Q: The target is a Parabacteroides toxin of the type II toxin-antitoxin RelE/ParE family: MTCEWKKTAMAELTKATKYCAKTFGKRVAEKFLDSVDHQILLLAGNPLMGIHVPELDTSRRQYRTLLVHKLFKLVYYVDEKKSVLYIVSLWDVRRAPSTLISRIRKKKT

The starting nanobody is: QLQLVESGGGLVQAGGSMRLSCAASRNFRTFEVGWHRQAPGKQRELVAKILQGNTDYADSVKGRFTISRDNTKNTVYLQMNSLKVEDTAVYYCAADSKALDETYWGQGTQVTVSS

Structure prediction before any mutation:
């Protein structure tokens, strides 16, 4: 199954990686990117390995999350018709869950 | 650091085909990867680029060239068909990471199209 980053999720990855590079150095930021990508390769082979989060569901999408770093999780859904897994957010686990719910329901697809 | 190595260049007759490869030393899945070319006495120009599954082409190569990516091999390809003498250039692979604020370049591979 193919994994694709939505534009907002790619921006979140960029922001997190830039913060990591500034705070901990470029080498640490490179390892962060590699770690996230390794989890995405695993996810492509097992799309249901993330935890279903019914509180995030909309009428059109069922959302799952996968922890990819101690402070970050991927938020994603599967489009079985296209055989594509869409990453809609790289979410900081320290932020309030209600903020994530609001973001998903503001038709961020 | 990310290292890029181009291969597949050489001499080819006009109307022929050739495939270039750009192999990366590590994962560059989130990078935008492009092929550029520089003919003698001319400025380097973008030929094709790919980000995830989205491709874009210079008008001069649309319909003749195809960029593709194999993330399991950390490699991006440029399939060049219906080659013209005007396609003669050194072809460079570039990988751009907005997240790292870095652009990485290969050393280039020569493509020569003879009539």
């Amino acid at each position: 199954m193919t994994c694709e980053w939505k534009k907002t999720a790619m921006a979140e990855l960029t922001k997190a990686t830039k913060y990591c590079a500034k705070t901990f150095g470029k080498r640490v930021a490179e390892k962060f990117l590699d770690s996230v990508d390794h989890q995405i390769l695993l996810l492509a082979g097992n799309p249901l390995m993330g935890i279903h989060v019914p509180e995030l569901d909309t009428s059109r999408r069922q959302y799952r999350t996968l922890l990819v770093h101690k402070l970050f999780k991927l938020v994603y859904y599967v489009d079985e018709k296209k055989s594509v897994l869409y990453i809609v957010s790289l979410w900081d686990v320290r932020r309030a869950p209600s903020t994530l719910i609001s973001r998903i329901r503001k038709k961020k697809t | 650091q990310l290292q890029l190595v181009e291969s597949g260049g050489g001499l080819v007759q006009a109307g022929g085909s050739m495939r270039l490869s750009c192999a990366a030393s590590r994962n560059f899945r989130t990078f935008e990867v492009g092929w550029h070319r520089q003919a003698p006495g001319k400025q380097r120009e973008l030929v094709a680029k790919i980000l995830q599954g989205n491709t874009d082409y210079a008008d001069s190569v649309k319909g003749r060239f195809t960029i593709s990516r194999d993330n399991t091999k950390n490699t991006v390809y440029l399939q060049m068909n219906s080659l013209k003498v005007e396609d003669t250039a050194v072809y460079y692979c570039a990988a751009d990471s907005k997240a790292l604020d870095e652009t990485y370049w290969g050393q280039g591979t020569q493509v020569t199209v003879s009539s």

Where do they meet?

A: Mostly on the target's helices, where nonpolar Met10, Leu13, Leu33 and Ile40 lie among charged Lys26, Glu30, Asp34 and Asp37, beside a strand carrying Trp5. Numbering is sequential along each chain, not an antibody scheme. All structures and outcomes here are computed predictions, not laboratory measurements.

Q: The nanobody's Leu100, in CDR3, rests against target Ala29, Glu30 and Leu33. What does Leu100 to His do to the strength of the complex?

A: It is predicted to weaken it greatly, leaving no reliable pose. Polar histidine probably suits this largely nonpolar patch poorly.

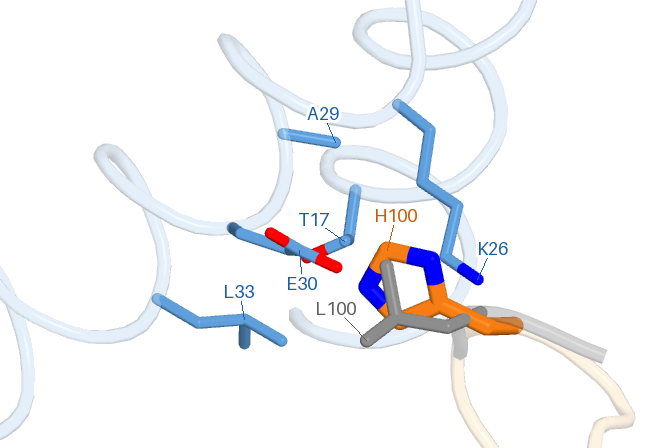
Leu100 to His overlaid on the earlier pose, with the old side chain gray, the new orange, and target Ala29, Glu30 and Leu33 blue. These views use one predicted model apiece and draw its polar contacts as dashes; a bond that most other predictions lack is treated as absent in the text.

Q: Phe31 in CDR1 has no steady target contact. Is binding increased, decreased or unchanged by Phe31 to Tyr?

A: Predicted binding is decreased. The placement becomes uncertain, and the contacts don't explain why an added hydroxyl matters.

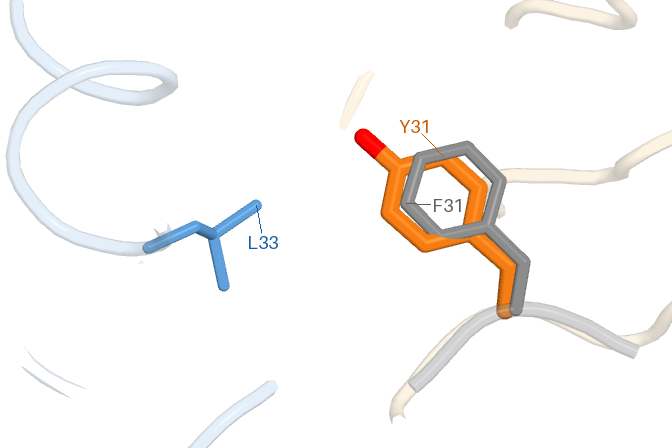
Phe31 to Tyr, with target Leu33.

Q: Tyr104 in CDR3 grazes target Lys26 and Glu30. Is Tyr104 to Gln harmful or helpful?

A: Harmful, apparently, with no clear pose predicted. The ring may help support the loop.

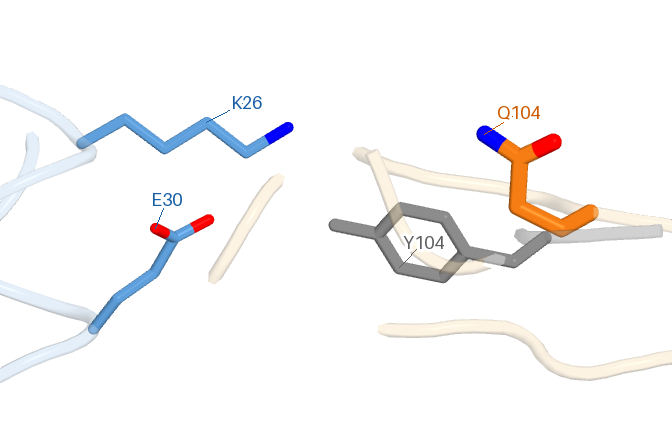
Tyr104 to Gln, with target Lys26 and Glu30.

Q: In CDR3, Ala99 sits against target Thr14 and Thr17, Asp101 has no steady partner, and Glu102 forms a salt bridge with target Lys26. With Ala99 to Asn, Asp101 to Gln and Glu102 to Gln, would binding suffer?

A: Yes, predicted binding suffers badly, and no pose is dependable. Crowding at 99 or the missing charges could be responsible.

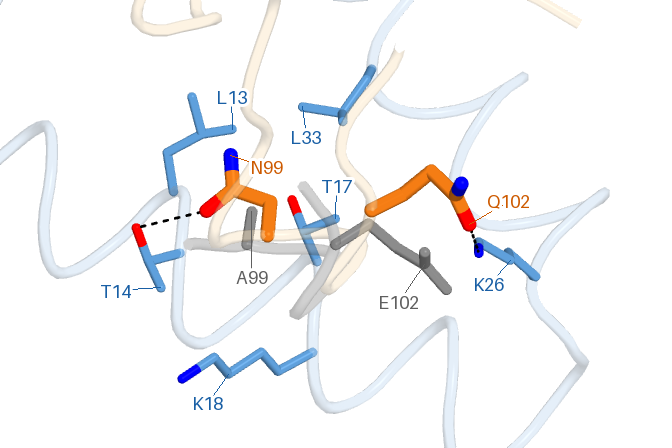
Ala99 to Asn and Glu102 to Gln, with target Thr14, Thr17 and Lys26.

Q: Asn27 in CDR1 touches target Asp37. Tell me what Asn27 to Glu does to affinity, together with Leu100 to Lys and Tyr104 to Thr, both near target Glu30.

A: The combination sharply lowers predicted affinity and leaves the pose unresolved. Glutamate beside an acid and lysine on a nonpolar patch are both plausible causes.

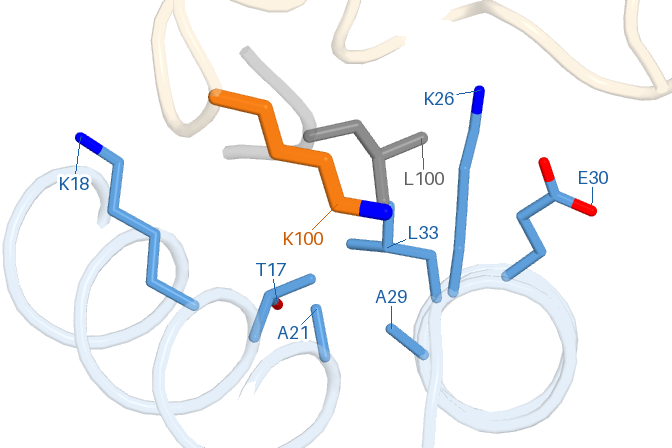
Leu100 to Lys overlaid on the earlier pose, with target Ala29, Glu30 and Leu33.

Q: Is Ala99 to Lys with Glu102 to Trp, changing the contacts with the target's threonines and Lys26, predicted to improve on the best design so far?

A: No, it is a long way backward, with no trustworthy pose. Lysine may not fit where alanine does, and tryptophan cannot keep the salt bridge.

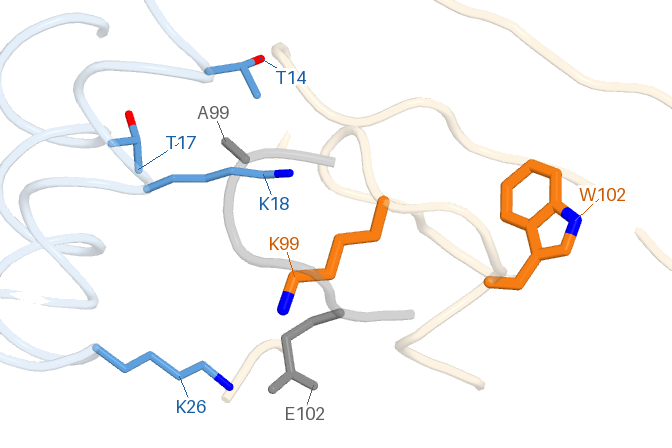
Ala99 to Lys and Glu102 to Trp overlaid on the earlier pose, with target Thr14, Thr17 and Lys26.

Q: Gln52 in CDR2 touches target Trp5 and Met10 and hydrogen-bonds to that tryptophan's backbone. What do Gln52 to Tyr, Ala99 to Asp and Tyr104 to Asp do to the complex?

A: They weaken it greatly in the prediction, and its geometry becomes unclear. Losing glutamine's hydrogen bond might contribute, but this step cannot separate the edits.

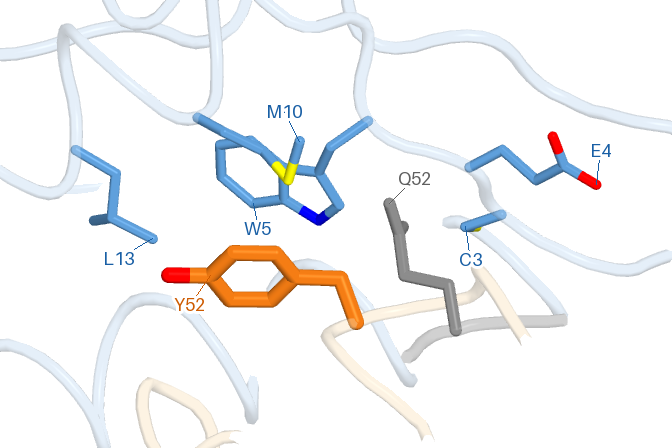
Gln52 to Tyr, with target Glu4, Trp5 and Met10.

Q: In CDR1, Arg26 forms a salt bridge with target Asp34, and Arg29 forms one with target Asp37 while touching target Ile40. How would you classify binding after Arg26 to Tyr, Arg29 to Lys and Glu102 to Ser?

A: About unchanged in the prediction, so the starting design stays. Tyr26 leans on target Asp34, to which Asn27 gains a backbone hydrogen bond. Lys29 makes one with target Asp37 and touches target Ile40, while Ser102 hydrogen-bonds to target Lys26. The three salt bridges seem replaceable by other contacts.

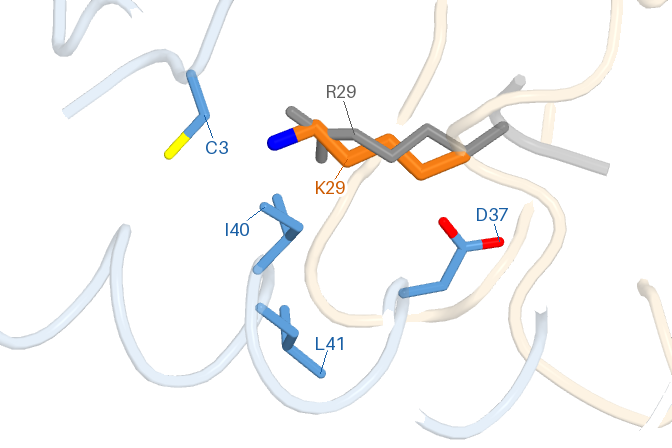
Arg29 to Lys, with target Asp37, Ile40 and Leu41.

Q: Is Arg26 to Gly, removing the side chain paired with target Asp34, harmful or helpful alongside Asp101 to Lys?

A: Very harmful, apparently, with no convincing pose predicted. Glycine may loosen CDR1, or the reversed charge may disturb CDR3.

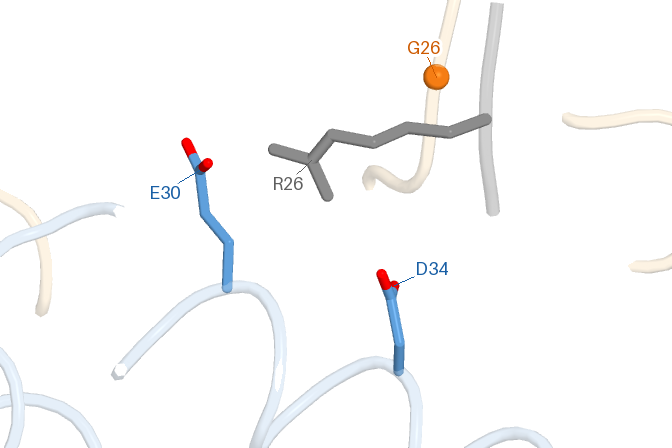
Arg26 to Gly, with target Glu30 and Asp34.

Q: With Arg29 to Asn, beside target Asp37 and Ile40, plus Asp101 to Tyr, would binding suffer?

A: Yes, it is expected to, and the pose is uncertain. Asparagine may cover target Ile40 poorly, though the edit at 101 could also matter.

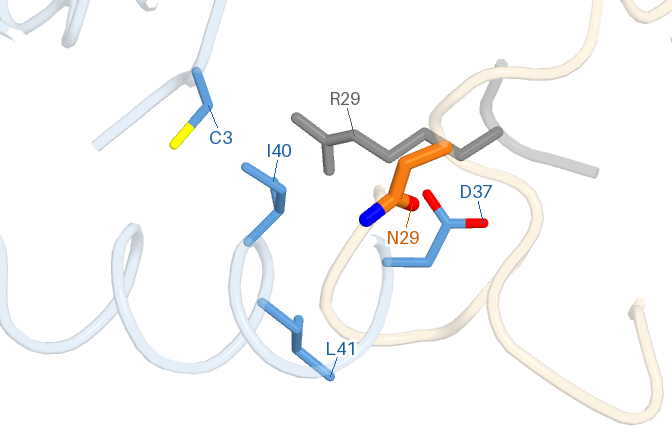
Arg29 to Asn, with target Asp37, Ile40 and Leu41.

Q: Thr30 in CDR1 contacts target Leu13. What do Thr30 to Val, Ala99 to Thr and Asp101 to Ala do to affinity?

A: They lower predicted affinity steeply, without a settled pose. Removing a hydroxyl at 30, adding a branch at 99 or removing the charge at 101 could each be costly.

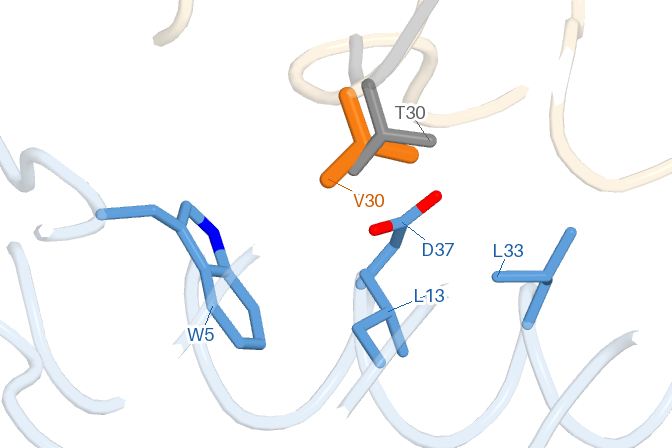
Thr30 to Val, with target Trp5, Leu13 and Asp37.

Q: Gly53 in CDR2 has no steady target contact. Is Gly53 to Ser predicted to be an improvement?

A: Yes, and it becomes the best design so far. Ser53 hydrogen-bonds to target Glu4, probably adding an anchor on the strand that Gln52 already holds.

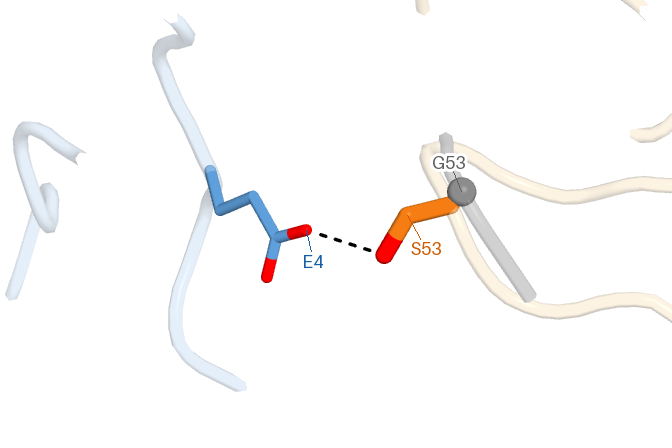
Gly53 to Ser, with target Glu4.

Q: With Ser53 kept, what does Ala99 to Asp alone, against target Thr14 and Thr17, do to the complex?

A: It greatly weakens the modelled complex, and no reliable pose remains. The space against the helix probably suits a small, uncharged residue, consistent with every earlier replacement there.

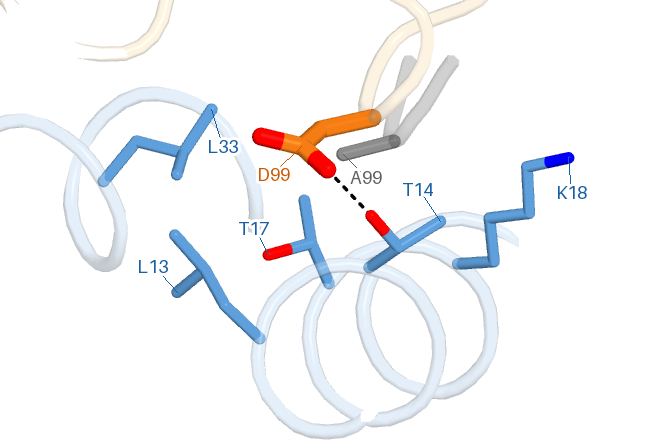
Ala99 to Asp, with target Leu13, Thr14 and Thr17.

Q: Lys98 in CDR3 only brushes target Thr14 and Lys18. Is binding increased, decreased or unchanged by Lys98 to Glu?

A: Predicted binding is roughly unchanged, so this variant is set aside. Glu98 meets target Thr14 and forms a salt bridge with target Lys18, while Leu100 gains a backbone hydrogen bond to target Lys26. The cost of stripping water from the charges may offset those gains.

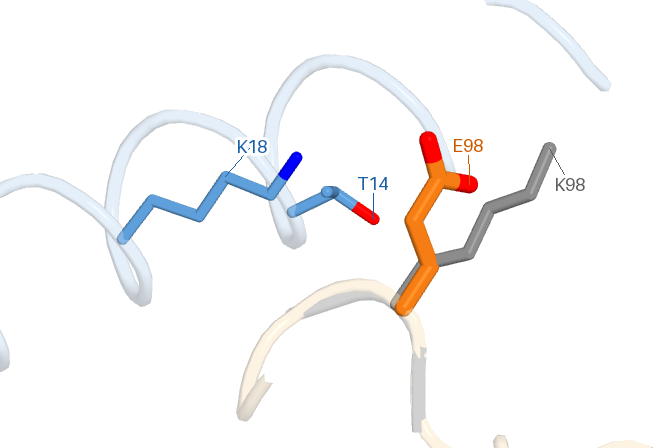
Lys98 to Glu, with target Thr14 and Lys18.

Q: At that same glancing contact, is Lys98 to Ile harmful or helpful?

A: Very harmful, apparently, with no clear pose predicted. Since either charge is tolerated, the position may need a flexible, polar side chain.

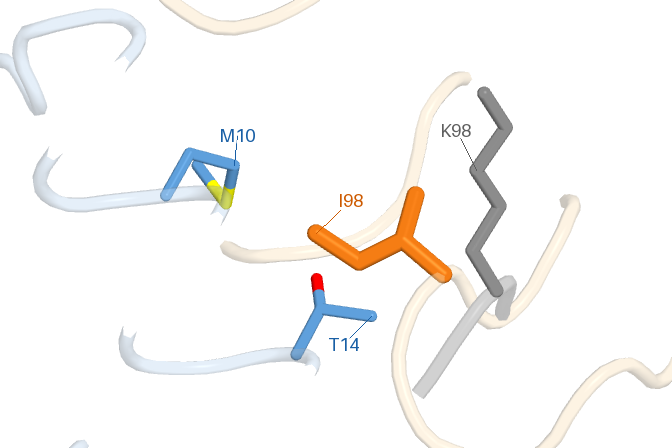
Lys98 to Ile, with target Met10 and Thr14.

Q: With Thr30 to Glu, against target Leu13, would binding suffer?

A: Yes, severely in the prediction, which gives no dependable placement. Glutamate probably brings too much length and charge between the target's nonpolar residues and its Asp37.

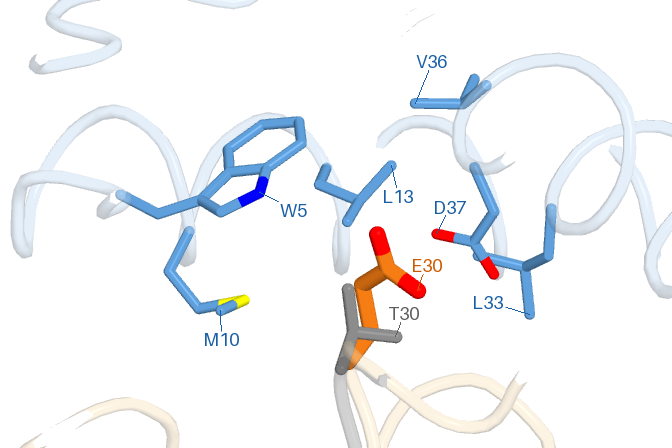
Thr30 to Glu, with target Trp5, Leu13, Leu33 and Asp37.

Q: Arg29 still pairs with target Asp37 and Glu102 with target Lys26, while Lys98 skims target Thr14 and Lys18. What do Arg29 to Ile, Lys98 to Glu and Glu102 to Ala do to affinity?

A: They raise predicted affinity, and all three carry forward. Ile29 lies against target Asp37, Ile40 and Leu41, with a backbone hydrogen bond to the aspartate. Glu98 contacts target Thr14, and Ala102 hardly reaches target Lys26.

Elsewhere, Thr30 gains packing and a hydrogen bond with target Asp37, and Tyr104 hydrogen-bonds to target Glu30. Arg26 loses a salt bridge to that glutamate, and Gln52 loses contact with target Met10. Better nonpolar packing at 29 is a plausible reason, but no single edit can take the credit.

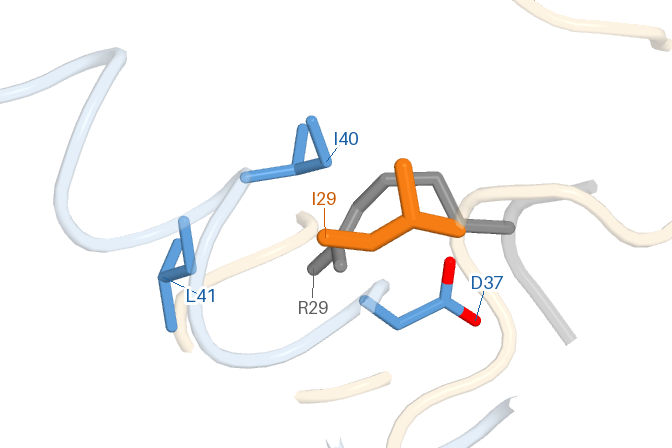
Arg29 to Ile, with target Asp37, Ile40 and Leu41.

Q: Arg26 retains its salt bridge with target Asp34, and Leu51 in CDR2 has no steady partner. Is Arg26 to His with Leu51 to Phe predicted to improve on the best design so far?

A: Yes, and both edits are kept. His26 rests on target Asp34 without the salt bridge, Phe51 reaches target Met10, and Asn27 gains contact with target His38. Aromatic rings pack well against methionine, which may explain the gain, though neither edit is isolated.

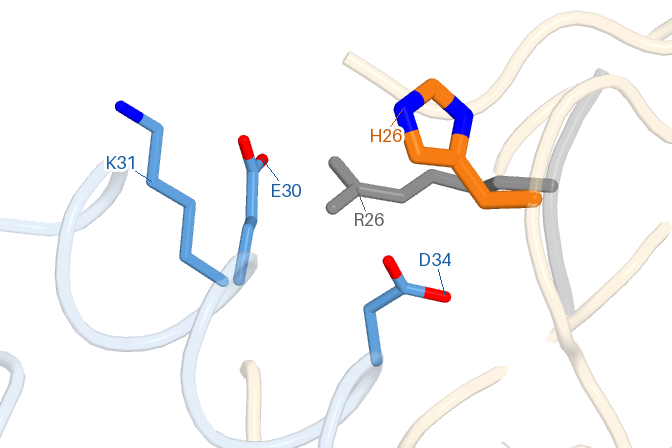
Arg26 to His, with target Glu30, Lys31 and Asp34.

Q: Which design is best overall?

A: This one, predicted to be far better than the start: QLQLVESGGGLVQAGGSMRLSCAASHNFITFEVGWHRQAPGKQRELVAKIFQSNTDYADSVKGRFTISRDNTKNTVYLQMNSLKVEDTAVYYCAADSEALDATYWGQGTQVTVSS

It carries Arg26 to His, Arg29 to Ile, Leu51 to Phe, Gly53 to Ser, Lys98 to Glu and Glu102 to Ala, and its interface is modelled with confidence.

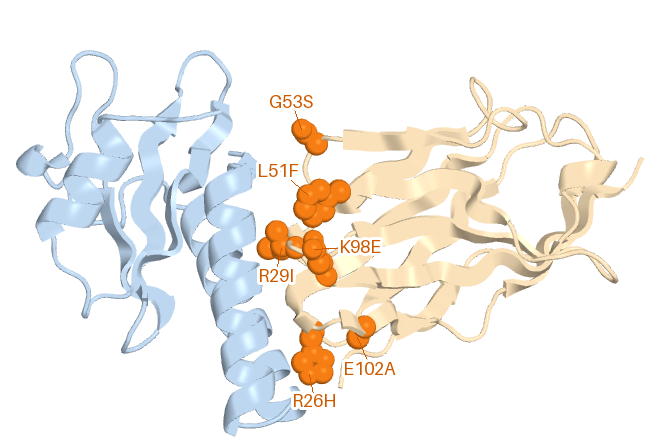
The whole final complex, with the target pale blue, the nanobody pale orange and side chains that differ from the start as orange spheres.

Q: What does this target want from a binder?

A: The predictions favor close nonpolar packing edged with hydrogen bonds, while the starting salt bridges appear dispensable. In CDR1, that means Ile29 against target Ile40 and Leu41, Thr30 touching target Leu13 and bonding to target Asp37, and His26 and Asn27 at target Asp34. In CDR2, it means an aromatic residue at 51 against target Met10, with Gln52 and Ser53 hydrogen-bonding to the target's strand. The support for His26, Ile29 and Phe51 comes only from combined edits.

In CDR3, the predictions favor a flexible polar residue at 98, small Ala99 against the target's threonines, nonpolar Leu100 by target Leu33, and Tyr104 bonding to target Glu30. They argue against larger side chains at 99, polar or charged ones at 100, glutamate at 30, tyrosine at 31 and isoleucine at 98.